The target is a bacterial HNH domain-containing protein, or possibly one domain of it: MSGTCELCGRERELTFHHLIPRTTHRNKWFKKNFTRDELNRGLDLCRDCHSAIHTFIPNEKHLGRDFNTREKLLEHPELARFVEWVAHRGGKQRYRMRGGAPRR

The starting design is a 93-residue helical minibinder: MSEKVAEIVKKVFERIKELAKIMPADEAMEILAREMEKYKKLSDEEFEELYKALLEAVKEEINKEEDDAVFGLLAMFLMYVHRELEEFRRKRQ

Co-folded model of the target and the binder:
Amino acid sequence: MSGTCELCGRERELTFHHLIPRTTHRNKWFKKNFTRDELNRGLDLCRDCHSAIHTFIPNEKHLGRDFNTREKLLEHPELARFVEWVAHRGGKQRYRMRGGAPRR
Amino acid sequence: MSEKVAEIVKKVFERIKELAKIMPADEAMEILAREMEKYKKLSDEEFEELYKALLEAVKEEINKEEDDAVFGLLAMFLMYVHRELEEFRRKRQ
Repeated sequence: MSGTCELCGRERELTFHHLIPRTTHRNKWFKKNFTRDELNRGLDLCRDCHSAIHTFIPNEKHLGRDFNTREKLLEHPELARFVEWVAHRGGKQRYRMRGGAPRR
Repeated sequence: MSEKVAEIVKKVFERIKELAKIMPADEAMEILAREMEKYKKLSDEEFEELYKALLEAVKEEINKEEDDAVFGLLAMFLMYVHRELEEFRRKRQ
């Protein structure tokens, strides 16, 4: 489903990111500290932003503990810079880059 | 880190800087991914050593890179290396 990426703001095909990764949902600490509703919250993100989160914050427990809101994600310096960079790419890159589909 | 791996890391960074100057990041990343295919012929030990070294080197370079075109390609390459290393480790489980 296409729409507005909740990190970079571009109009793209979106994938869902669990702010608290599903792999942590059975962990005792996460079950104690978050309701079922909170564990299921997420953002609709473009592929680039979704992949960048897991690349810059690869430890899923760390991600779910310390970066479990949109605002906290954007406090991560490298992720924030990437989001800013990618946000301008569609409007300031060469024109054939629009739409995000990979070229072969 | 072996001399073989260190030489490959140096060549990859030179290639990243070359491509970032002359094409958009998506296009450059396609070229880089194709060029990296030859390293899948390395032994499992050498492959893991190389991709770990790339991951560490790219993470360090991103923090100090001031050129946005080079930064963008480094970030995309980092995502590529991270995914490849995860796939490699998953197959060993």

The site combines target helices, bearing Ser51, Ala52, Thr55, Phe56, Glu78, Arg81, Phe82 and Trp85, with loops bearing Arg89, Arg94, Tyr95, Met97 and Arg98. Binder helix 4 lays Phe71, Ala75, Met76, Leu78 and Met79 against the helical part, while binder Asp26 and Asp68 form salt bridges with target Arg89 and Arg81, respectively. All structures and binding effects here are computed, not measured. Each mutant is built on the best design so far, the incumbent, and compared with it.

Binder Met76, in helix 4, rests against target Trp85. Does p.Met76Trp make this a better binder?

Result: No, predicted binding is about the same, so Met76 stays. The tryptophan reaches target Phe82 as well as Trp85, but the added aromatic contact brings no evident benefit.

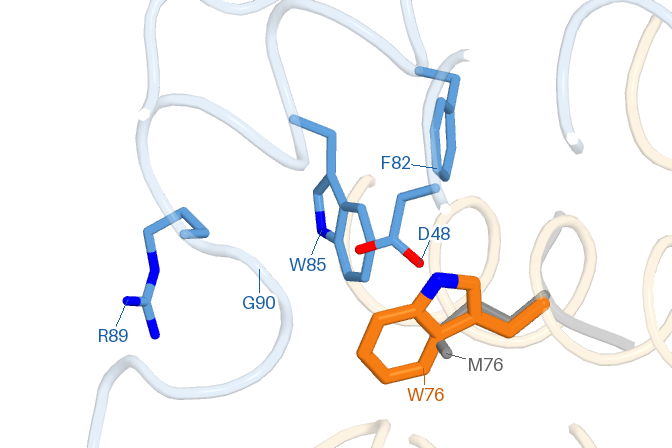
Binder p.Met76Trp, old side chain gray and new orange, with target Phe82, Trp85 and Arg89 among the residues in blue. The close-ups each come from a single predicted structure, whose polar contacts are dashed; only those that persist from model to model count as bonds in the text.

Binder Arg83, further along helix 4, has no stable partner on the target. Does p.Arg83Glu favour binding or disfavour it?

Result: It favours predicted binding, and this mutant becomes the incumbent. Glu83 has no stable partner here either, so direct contacts do not explain the gain. A negative charge may simply suit the neighbourhood of the target's arginine-rich loop better than a positive one.

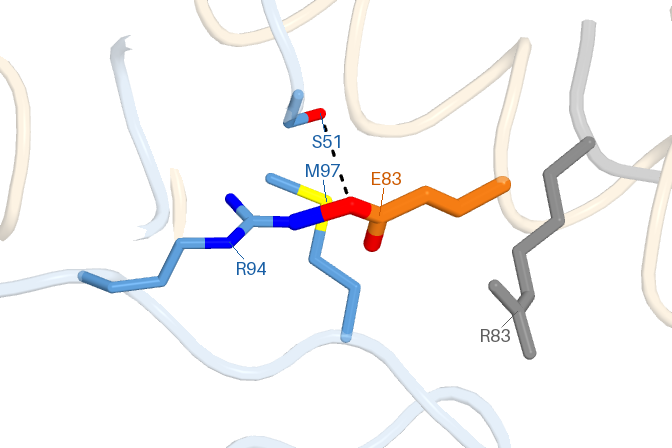
Binder p.Arg83Glu with target Ser51, Arg94 and Met97.

Binder Asn63, in helix 3, lies against target Glu78 and hydrogen-bonds to it. How does p.Asn63Phe rate: better binder, worse binder, or equivalent?

Result: A worse binder, as modelled, so Asn63 stays. The ring meets target Pro77 and Glu78, the hydrogen bond disappears, and the binder shifts. A bulky nonpolar group is probably a poor neighbour for that carboxylate.

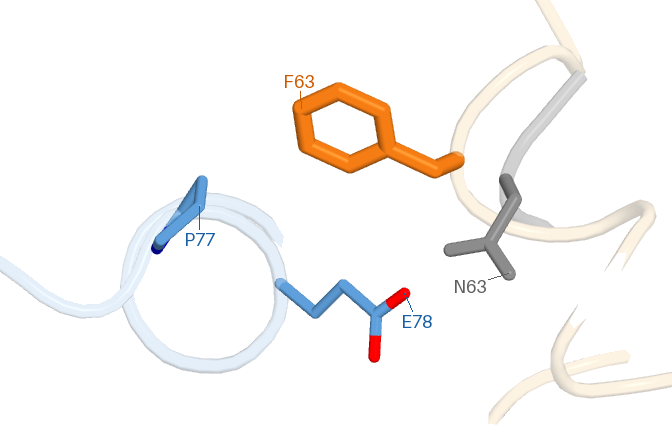
Binder p.Asn63Phe with target Pro77 and Glu78.

Binder Lys59, also in helix 3, only grazes target Thr55 and Pro58. Is the p.Lys59Tyr mutant worth pursuing for binding?

Result: No, it is predicted to bind worse and is set aside. Tyr59 hydrogen-bonds to the backbone of target Thr55, but binder Phe71 loses its contact with target Trp85. Accommodating the ring may cost more in packing than the new bond returns.

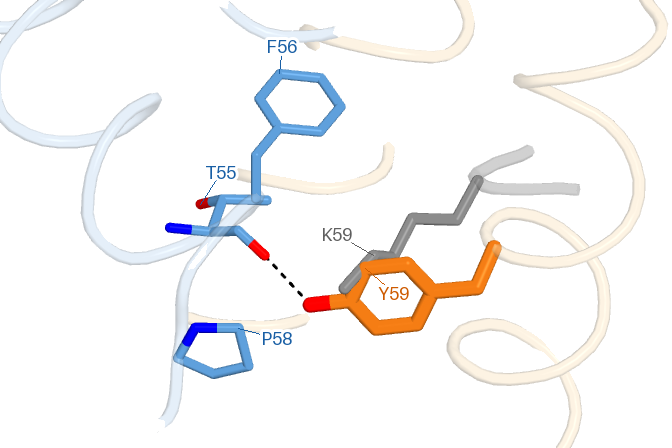
Binder p.Lys59Tyr with target Thr55, Phe56 and Pro58.

Binder Glu37, in helix 2, makes no lasting contact with the target. Would p.Glu37Tyr be a step backward?

Result: No, the prediction is more like standing still, and Glu37 remains. The tyrosine also fails to engage the target, which may be why trading a charge for a ring matters so little.

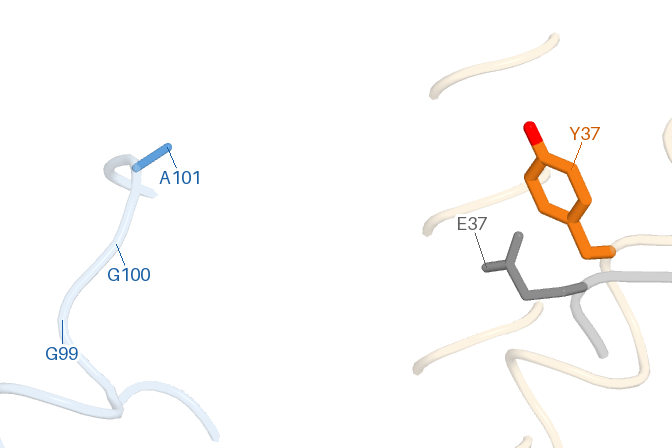
Binder p.Glu37Tyr with target Gly99, Gly100 and Ala101.

Binder Arg90, near the end of helix 4, has no regular target partner. Does p.Arg90Ser make this a better binder?

Result: No, computed binding is essentially no different, and the incumbent stands. Serine finds no partner either, suggesting that the long, charged side chain adds little to this interface.

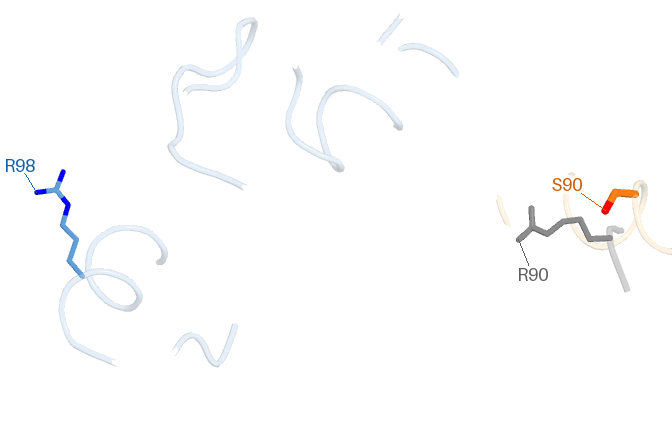
Binder p.Arg90Ser with target Arg98.

Binder His82, in helix 4, leans on target Thr55. Does p.His82Arg favour binding or disfavour it?

Result: Neither, it seems from the prediction, so His82 is kept. The arginine touches target His54 and Thr55, the binder repositions, and binder Glu83 gains a salt bridge with target Arg47. Meanwhile, binder Phe71 parts from target Trp85, and binder Leu78 from target Phe56. The gains and losses plausibly cancel.

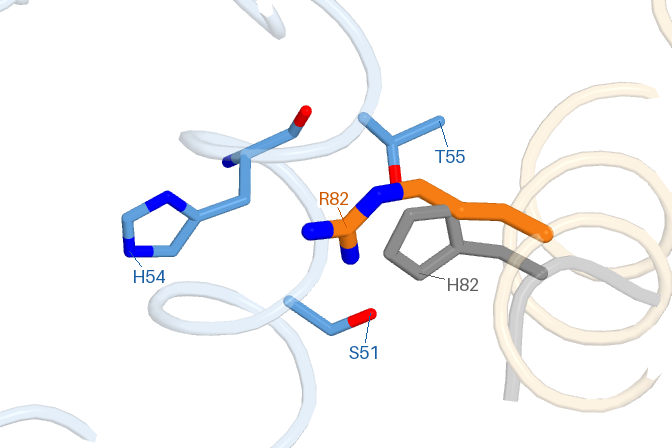
Binder p.His82Arg with target Ser51, His54 and Thr55.

Binder Tyr80, in helix 4, does not consistently touch the target. Is the p.Tyr80Phe mutant a better binder, a worse binder, or equivalent?

Result: Equivalent, as computed, and Tyr80 stays. Phe80, lacking the hydroxyl, brushes target Arg98, and binder Met79 picks up target Met97. These additions are apparently too minor to matter.

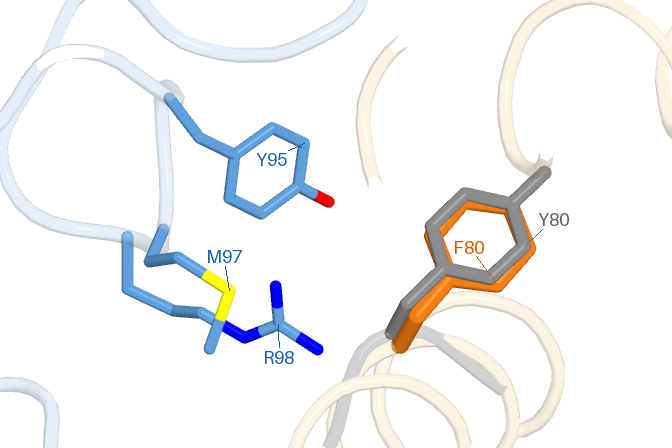
Binder p.Tyr80Phe with target Tyr95, Met97 and Arg98.

Binder Ala75, in helix 4, sets its methyl group against target Phe82. Is p.Ala75Glu worth pursuing for binding?

Result: No, predicted binding is far worse, and Ala75 is retained. The mutant cannot be placed reliably on the target, so its contacts are unknown. A larger, charged group probably cannot fit this nonpolar patch without crowding it and giving up favourable contact with water.

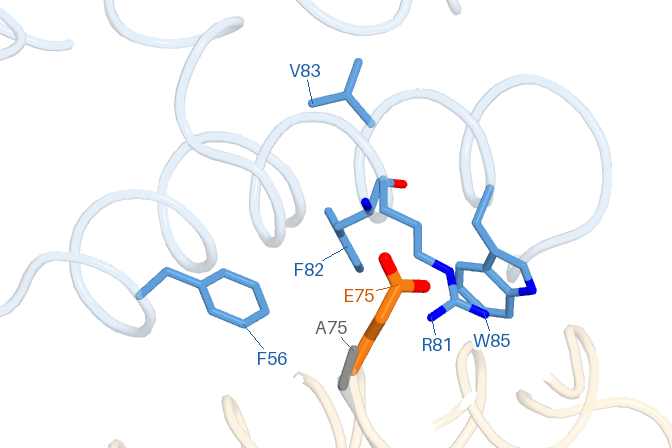
Binder p.Ala75Glu, overlaid on the incumbent's pose, with target Phe56, Arg81, Phe82 and Trp85.

Binder Glu84 sits in helix 4 without a persistent target contact. Would p.Glu84Pro be a step backward?

Result: Yes, modelled binding worsens, and the mutation is dropped. Pro84 has no persistent contact either, yet the binder moves on the target. Proline lacks the backbone hydrogen that helical bonding needs, so it may distort the helix carrying much of the interface.

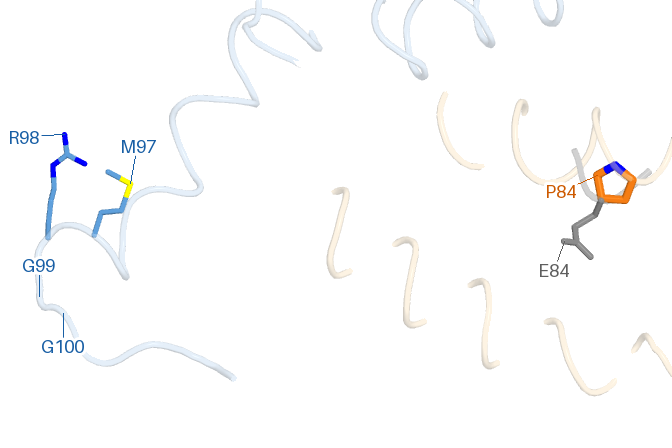
Binder p.Glu84Pro with target Met97, Arg98, Gly99 and Gly100.

Back in helix 3, binder Lys59 still skims target Thr55 and Pro58. Does p.Lys59Ala make this a better binder?

Result: No, it is predicted to be much the same, so Lys59 remains. Alanine gives up those light contacts at no apparent cost. The earlier tyrosine penalty therefore seems to come from adding the ring rather than losing the lysine.

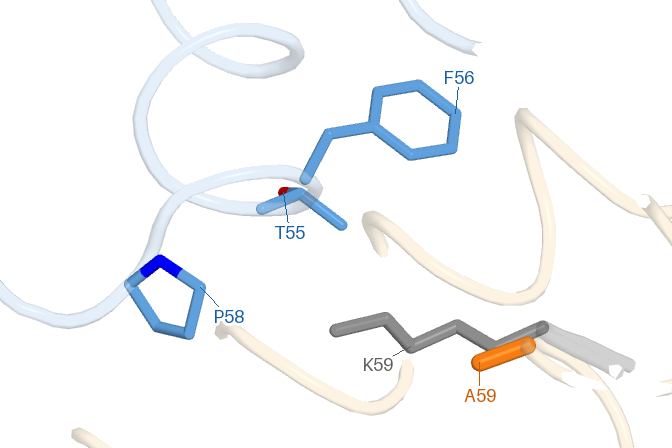
Binder p.Lys59Ala with target Thr55, Phe56 and Pro58.

Binder Met79, in helix 4, nestles among target Ser51, Ala52, Thr55 and Phe82. Does p.Met79Ile favour binding or disfavour it?

Result: It favours binding in the model, and Ile79 joins Glu83 in the incumbent. Isoleucine keeps target Ala52, Thr55 and Phe82 but lets go of Ser51. Its branched, less flexible side chain may fit more snugly and lose less freedom on binding.

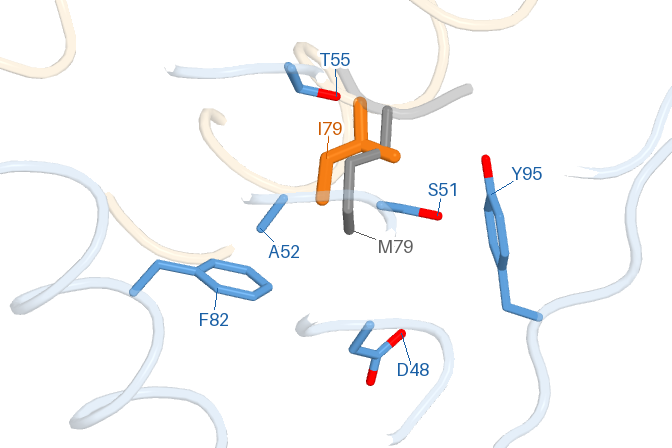
Binder p.Met79Ile with target Ser51, Ala52, Thr55 and Phe82.

In this incumbent, binder Glu84 of helix 4 just reaches target Arg98. What should we make of p.Glu84His: better binder, worse binder, or equivalent?

Result: Equivalent by prediction, so Glu84 stays. Histidine holds no lasting target contact, and the binder shifts without evident penalty. This supports the idea that proline's trouble here lies in the backbone rather than in the lost charge.

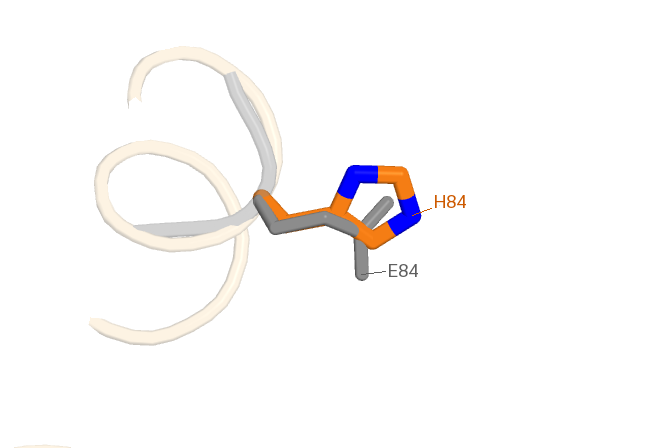
Binder p.Glu84His, with the incumbent overlaid on the mutant's pose and no target residue near enough to draw.

Binder Ala75 still sits against target Phe82, amid the nonpolar face of helix 4. Is p.Ala75Arg worth pursuing for binding?

Result: No, it is expected to bind far worse, and alanine again stays. No dependable arrangement of the complex emerges. Since both charges fare so badly, the likely problem is bulk, burial of a charge of either sign, or both.

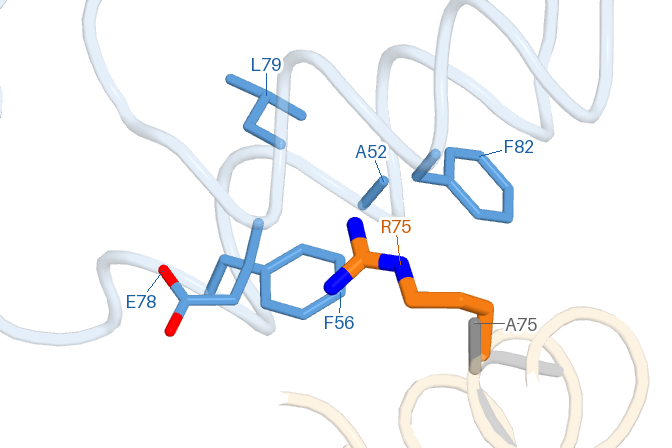
Binder p.Ala75Arg, overlaid on the incumbent's pose, with target Ala52, Phe56, Glu78, Leu79 and Phe82.

Binder Asn63, in helix 3, still touches and hydrogen-bonds to target Glu78. Would p.Asn63Lys be a step backward?

Result: No, it is a predicted step forward, and Lys63 enters the incumbent. Lysine lies against target Glu78 without the hydrogen bond. No salt bridge is seen, but general attraction between opposite charges could explain why lysine helps where phenylalanine, which also loses that bond, hurts.

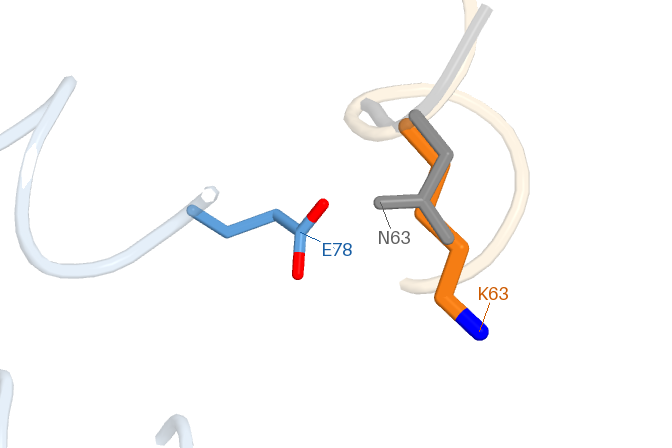
Binder p.Asn63Lys with target Glu78.

Binder Tyr80, in helix 4, now makes glancing contact with target Tyr95. Does p.Tyr80Lys make this a better binder?

Result: No, computed binding is about unchanged, and Tyr80 is kept. Lys80 has no stable target partner, and binder Asp26, Met29 and Ile79 lose their packing against target Arg94, Tyr95 and Met97, respectively. As the phenylalanine mutant also suggests, such loop contacts may contribute little.

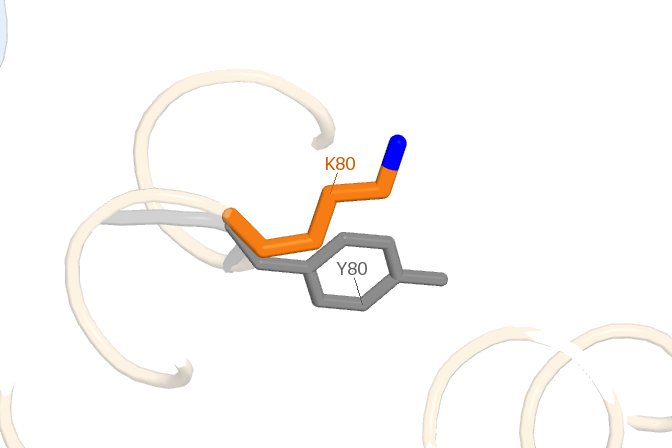
Binder p.Tyr80Lys, with the incumbent overlaid on the mutant's pose and no target residue near enough to draw.

The best design overall is p.Asn63Lys/p.Met79Ile/p.Arg83Glu: MSEKVAEIVKKVFERIKELAKIMPADEAMEILAREMEKYKKLSDEEFEELYKALLEAVKEEIKKEEDDAVFGLLAMFLIYVHEELEEFRRKRQ

It is predicted to bind far better than the start, with a confidently modelled interface. In this complex, binder Glu83 hydrogen-bonds to target Ser51, and binder His82 to the backbone of target His54.

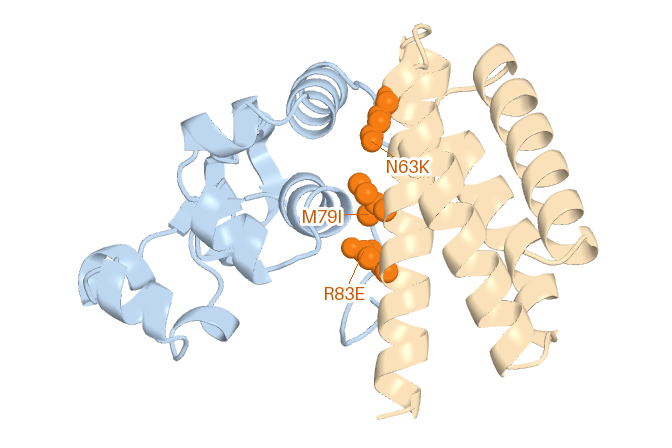
The final complex, target pale blue and binder pale orange, with the side chains of binder Lys63, Ile79 and Glu83 as orange spheres.

What, then, does this target want? The predictions favour a nonpolar face on binder helix 4, with Phe71, Ala75, Met76, Leu78 and Ile79 covering target Ala52, Thr55, Phe56, Phe82 and Trp85. Within that face, they prefer small alanine at 75 and branched isoleucine over methionine at 79, while 76 accepts methionine or tryptophan.

Around it, they favour complementary charge: binder Lys63 beside target Glu78, and glutamate over arginine at binder position 83. Binder Asp26 and Asp68 keep their salt bridges to target Arg89 and Arg81, although no mutant tests them. The substitutions tried at binder positions 37, 80, 82 and 90 make little difference. For predicted binding, the things to avoid in the binder are aromatic rings at 59 and 63, proline within helix 4 at 84 and, above all, a large charged side chain at 75.